# Nanobody variants against a Knr4/Smi1-like domain-containing protein

A loop tryptophan marks this site on the target, a Knr4/Smi1-like domain-containing protein. Its loop offers backbone hydrogen-bonding groups, a glutamate and a valine, while nearby helical residues add hydrophobic surface.

Target sequence: MVLCRTGSLQGAANSFHKHMDKPCKGGIQMHALPNRLEEVLKEDIYKREDKGQVNEVINRLGVEVSNTFREFYYRFAGPFWEVHVPYELLDIIDEENNIEYYTIIARKEHGFPNKYLVLTEMTANAVLVLDSVTDKVYSVNFEGGDELLLNGELKESWPTFYMFLKEYFKC

Starting nanobody (VHH): QLQLVESGGGLVQAGGSMRLSCAASGSITKYIMGWHRQAPGKQRELVAAIGVSDIEYDDSVKGRFTISRDNTKNTVYLQMNSLKVEDTAVYYCARLSGSPFERAYWGQGTQVTVSS

All complexes here are computer models, and the outcomes are predicted from them rather than measured. Numbering is sequential along each chain, not by an antibody scheme.

At the start, the binder's CDR1 lies against target I45 and Y46, CDR2 follows target W81 to H84, and CDR3 touches target W81 and P86. Each variant makes replacements in the best binder so far, the incumbent, and is compared with it.

## 1. G51->L, S53->G, D54->R

With G51->L, S53->G and D54->R in CDR2, the modelled interaction gets far weaker, and the start remains the incumbent. Binder S53 originally hydrogen-bonds to target E82, binder D54 bonds to target E82, V83 and H84, and binder G51 only grazes the loop. The variant cannot be placed reliably, so the loss of those bonds is only a plausible cause.

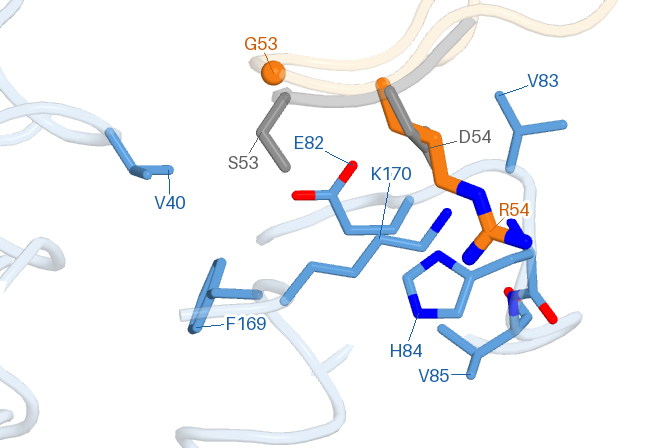
D54->R and S53->G overlaid on the incumbent's pose near target E82, V83 and H84, with old side chains gray, new ones orange and target residues blue. The close-ups each come from a single predicted structure, whose polar contacts are dashed; the text counts only contacts that most of the models share.

## 2. V52->I

The CDR2 replacement V52->I is predicted to bind better and is carried forward. Valine rests against target Y46 and W81. Isoleucine keeps these contacts and the backbone hydrogen bonds to target W81 and E82, and also packs against target L41, F80 and E82. Its extra carbon probably fills a largely hydrophobic space more completely.

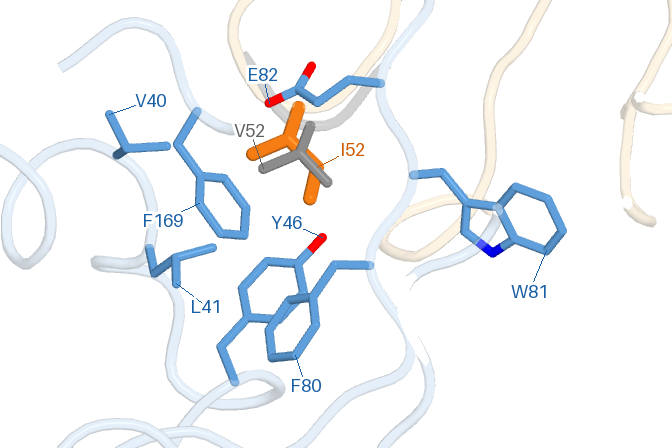
V52->I among target L41, Y46, F80 and W81.

## 3. A49->M, S53->F, D54->L

Combining A49->M, S53->F and D54->L makes predicted binding much worse, so the incumbent stays. Binder A49 in CDR2 sits against target V83, while binder S53 and D54 supply hydrogen bonds to target E82 and H84. Phenylalanine and leucine side chains cannot make such bonds, though without a dependable model no single replacement can be blamed.

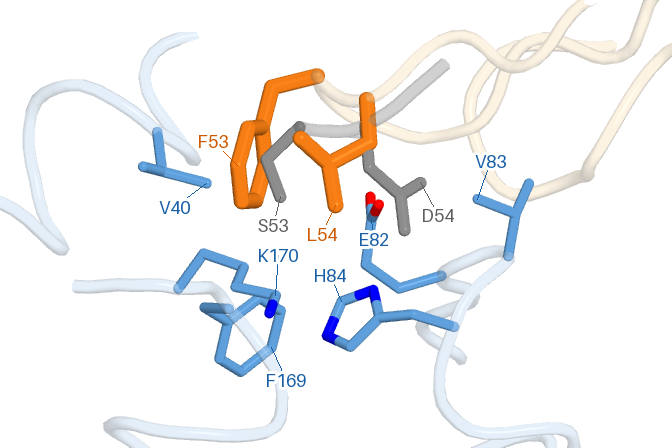
D54->L and S53->F beside target E82, V83 and H84.

## 4. G98->Y

G98->Y in CDR3 leaves the modelled interaction about as strong as before and is not kept. Glycine only brushes target W81, whereas tyrosine lies against target V85 and P86, and binder S99 gains a hydrogen bond to target E121. However, binder F101 loses its packing against target W81 and P86, so gains and losses may cancel.

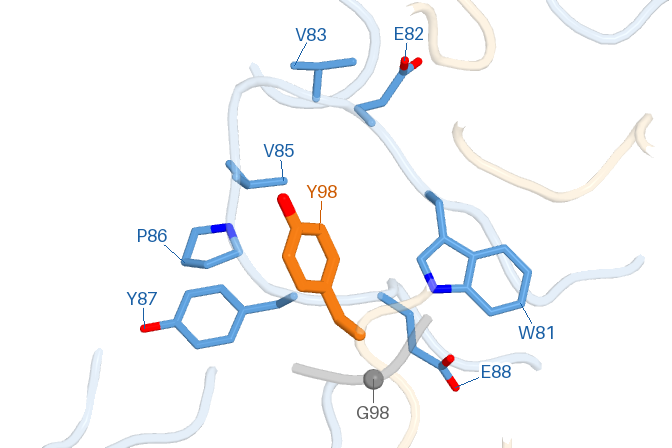
G98->Y near target W81, V85 and P86.

## 5. T29->A

The modelled interaction gets stronger with T29->A in CDR1, giving a new incumbent. Alanine retains threonine's contact with target I45 and its backbone hydrogen bond to target Y46. Its packing against Y46 disappears, as does that of binder I52 against target W81. The contacts do not explain the gain, although a small side chain may fit more easily beside this helix.

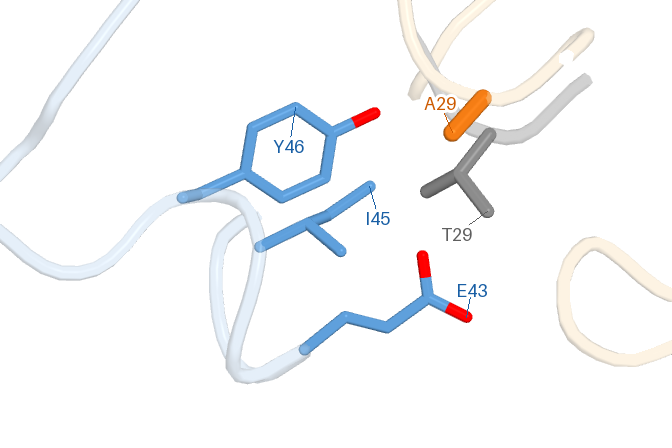
T29->A beside target E43, I45 and Y46.

## 6. A49->R, S53->A

The variant carrying A49->R and S53->A is predicted to bind far worse and is dropped. Arginine exchanges packing against target V83 for a hydrogen bond to its backbone. Alanine at binder position 53 keeps the backbone bond to target E82 but lacks serine's side-chain bonds to E82 and the backbone of target F169. Binder D54 gains a salt bridge with target K170 while losing its bond to the target V83 backbone. Disturbed CDR2 hydrogen bonding is a likely cause, and either replacement could contribute.

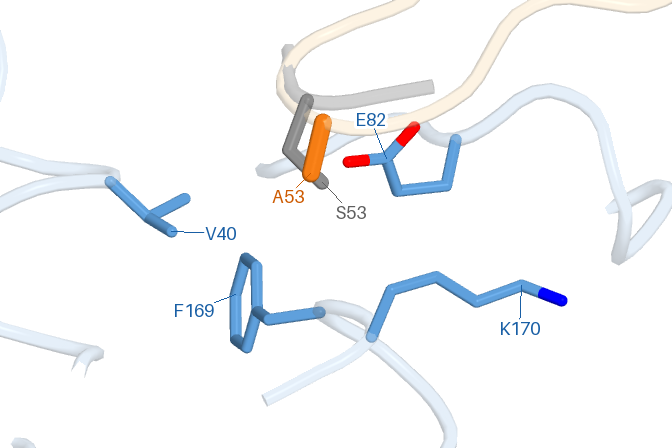
S53->A near target V40, E82 and F169.

## 7. S53->D

S53->D alone greatly weakens the modelled interaction, so serine stays. Its hydroxyl bonds to target E82 and the backbone of target F169. No trustworthy pose emerges for the variant, but aspartate would presumably set a negative charge against E82 where there was a hydrogen-bond donor.

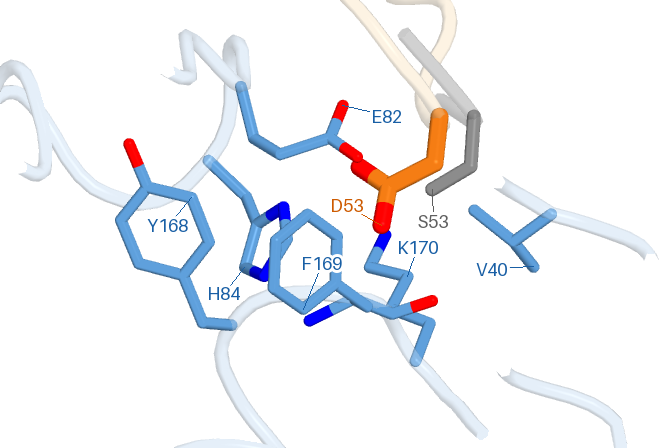
S53->D overlaid on the incumbent's pose near target E82, F169 and K170.

## 8. A29->Y, I52->Y

Together, A29->Y and I52->Y give far worse predicted binding, and neither is kept. In the incumbent, binder A29 touches target I45, and binder I52 nestles among target L41, Y46 and F80. Tyrosine may be too bulky at either place, but the variant's placement is too uncertain to tell.

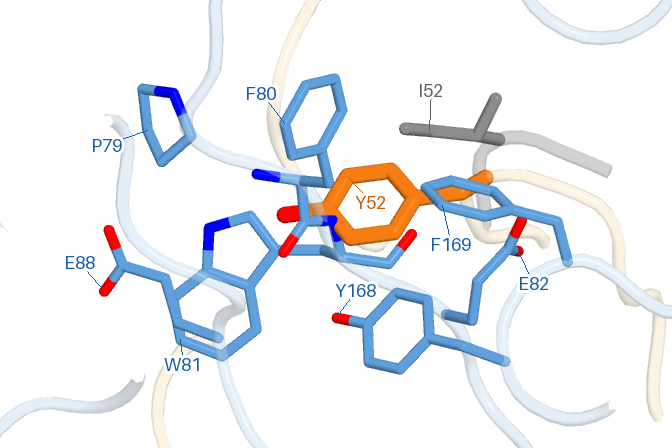
I52->Y overlaid on the incumbent's pose near target F80, W81 and E82.

## 9. K30->H, F101->W

With K30->H in CDR1 and F101->W in CDR3, the nanobody is predicted to bind better, and both join the incumbent. Lysine hydrogen-bonds to the target backbone at I45, A77 and G78. Histidine bonds to the backbone of target P79 instead and rests against target Y46, G78 and P79. At binder position 101, contact shifts from target W81 and P86 to V83.

Target Y46 also gains packing from binder A29 and a hydrogen bond from the binder's framework N71, while binder S53 and D54 give up some contacts. The new rings may fit the loop more closely, but their contributions cannot be separated.

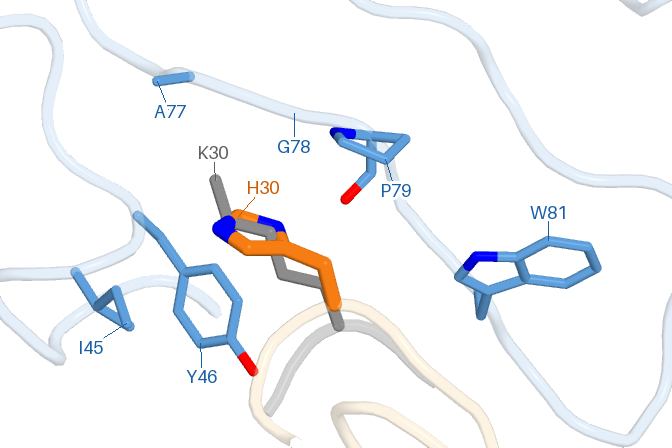
K30->H beside target Y46, G78 and P79.

## 10. A29->L, Y31->H, S53->R

Predicted binding falls sharply with A29->L, Y31->H and S53->R, leaving the incumbent in place. Beforehand, binder A29 lies against target I45 and Y46, binder Y31 scarcely reaches target W81, and binder S53 bonds to target E82. Arginine complements that glutamate in charge, but it or the leucine may be too large. There is no reliable complex in which to check this.

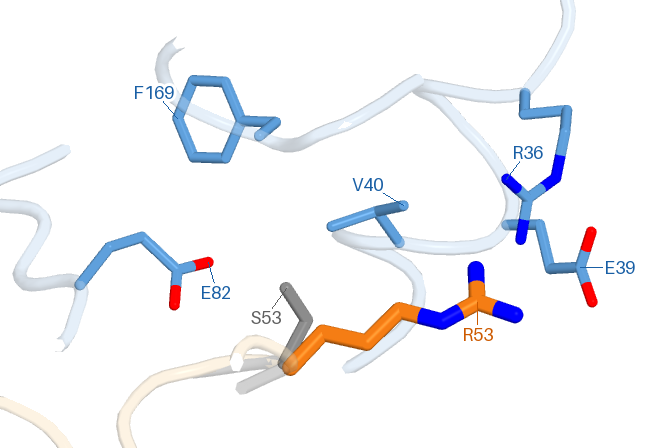
S53->R near target E39, V40 and E82.

## 11. I32->V, S99->Y, P100->D

I32->V in CDR1, with S99->Y and P100->D in CDR3, strengthens the modelled interaction, and all three are carried forward. Where serine touches only target Y87, tyrosine spans target P86, Y87 and A124. Aspartate replaces proline's packing against target P86 with a hydrogen bond between backbones, possibly using the amide hydrogen that proline lacks. Valine stays against target W81 and V83 but no longer reaches E82.

Binder H30 and D54 each lose a hydrogen bond, to target W81 and H84 respectively. The new CDR3 contacts may outweigh these losses, though the result belongs to the whole set.

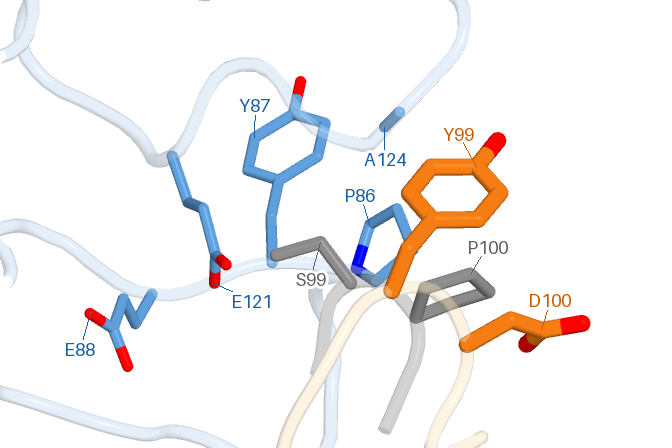
S99->Y and P100->D beside target P86, Y87 and A124.

## 12. D54->A

The D54->A variant is predicted to bind far worse, so aspartate is retained. Although close to the like charge of target E82, aspartate hydrogen-bonds to the backbone of target V83 and H84. Alanine loses those bonds and touches target K170. The backbone bonds from binder I52 to target W81 and from binder D100 to target P86 also vanish, and new packing against target W81 and F169 does not compensate. Aspartate therefore seems to keep the binder aligned along the loop.

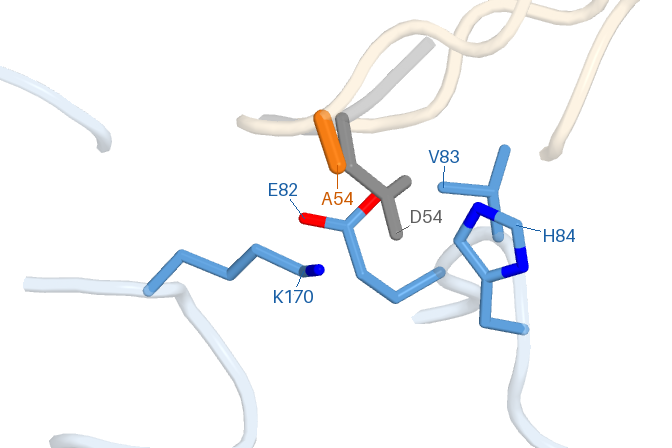
D54->A near target E82, V83, H84 and K170.

## 13. H30->V

H30->V makes the modelled interaction weaker, and the incumbent stands. Valine still touches target Y46 and P79 and adds a backbone bond with target W81. It lacks histidine's contact with target G78 and its hydrogen bond to the P79 backbone, suggesting that a polar ring suits this stretch better than a short hydrocarbon.

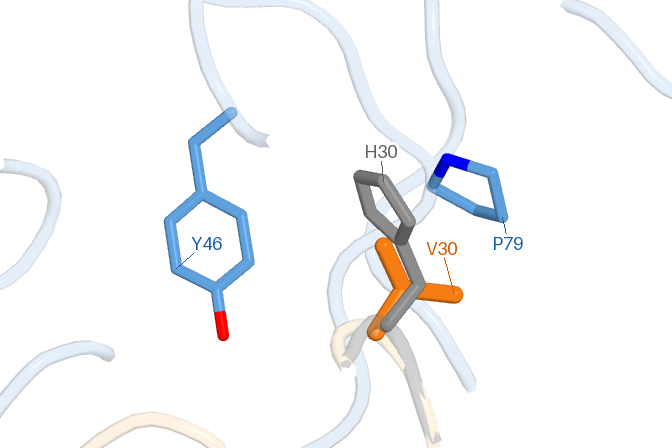
H30->V near target Y46 and P79, with the old binder overlaid on the new pose.

## 14. I52->Y, G98->I

Pairing I52->Y with G98->I leads to much worse predicted binding, and the pair is discarded. Binder G98 only skims target W81 and P86, whereas binder I52 fits against target L41, Y46 and F80. As with variant 8, no pose is convincing. Their shared tyrosine is the natural suspect, although neither variant isolates it.

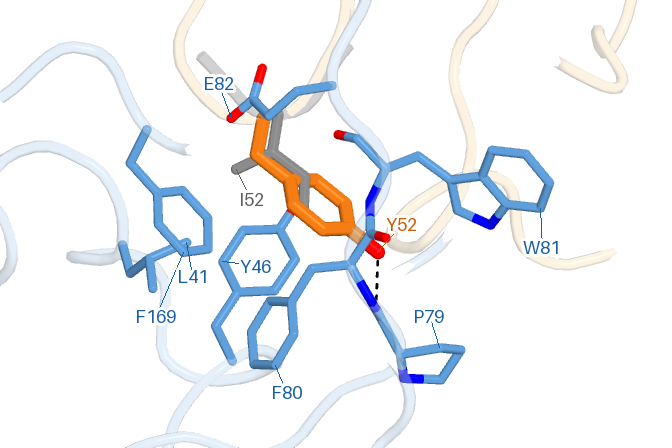
I52->Y among target L41, Y46, F80 and W81.

## 15. H30->V, Y31->V, S53->W

The modelled interaction gets far weaker with H30->V, Y31->V and S53->W, so none is adopted. The variant's contacts cannot be assigned with confidence. Binder Y31 has little contact to lose, and H30->V is already unfavorable alone. Tryptophan may deepen the loss by putting a large ring in place of the hydroxyl that bonds to target E82.

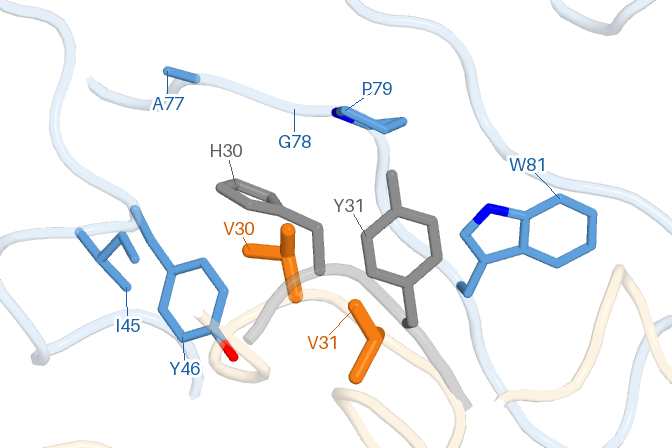
H30->V and Y31->V overlaid on the incumbent's pose near target Y46, P79 and W81.

## 16. A29->V

With A29->V, the nanobody is predicted to bind worse, and alanine stays. Both residues lie against target I45 and Y46 and make a backbone hydrogen bond to Y46, but with valine, binder N71 loses its own bond to that tyrosine. Since threonine also ranks below alanine, a branched side chain may crowd this spot.

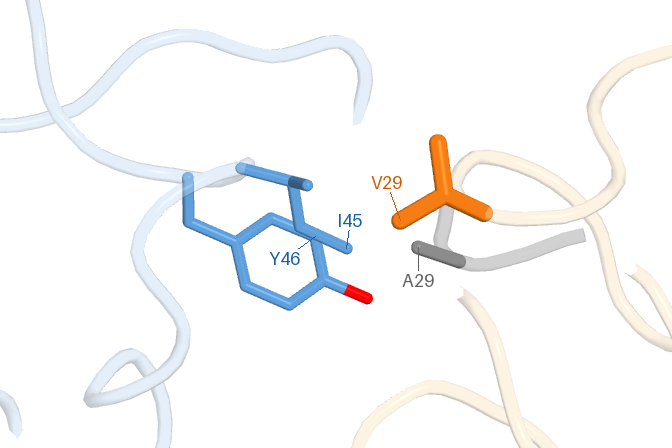
A29->V beside target I45 and Y46.

## The best design and what the target wants

Variant 11 is the best overall and is predicted to bind far better than the start. It carries T29->A, K30->H, I32->V, V52->I, S99->Y, P100->D and F101->W, and its interface is modelled with confidence.

Final sequence: QLQLVESGGGLVQAGGSMRLSCAASGSIAHYVMGWHRQAPGKQRELVAAIGISDIEYDDSVKGRFTISRDNTKNTVYLQMNSLKVEDTAVYYCARLSGYDWERAYWGQGTQVTVSS

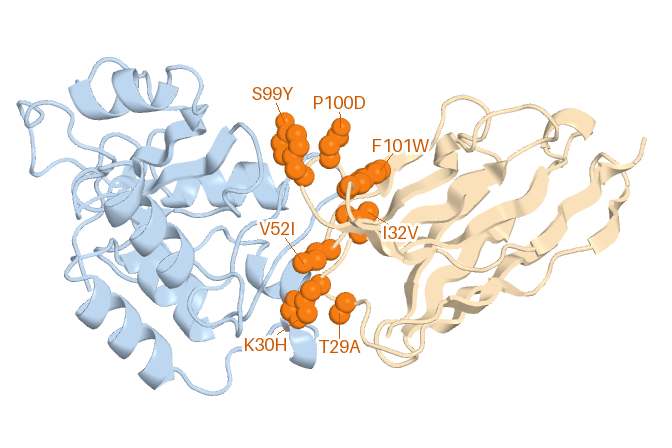
The whole final complex, with the target pale blue, the binder pale orange and side chains that differ from the start as orange spheres.

The predictions favor a CDR2 that hydrogen-bonds along target W81 to H84. Binder position 52 does best with isoleucine against target L41, Y46 and F80. Binder position 53 favors serine's small hydroxyl for target E82, and position 54 an aspartate for the backbone of target V83 and H84.

In CDR1, they favor alanine at 29 beside target I45 and Y46, and histidine over valine at 30 beside target P79. In CDR3, they support aromatic residues at 99 and 101 and a backbone bond from 100 to target P86, although these, like binder V32, are tested only in combinations.

The models argue against branching at binder position 29, a negative charge at 53 and removal of the aspartate at 54. Bulky residues at binder position 53 and tyrosine at 52 also look best avoided, since every combination containing them is predicted to bind far worse.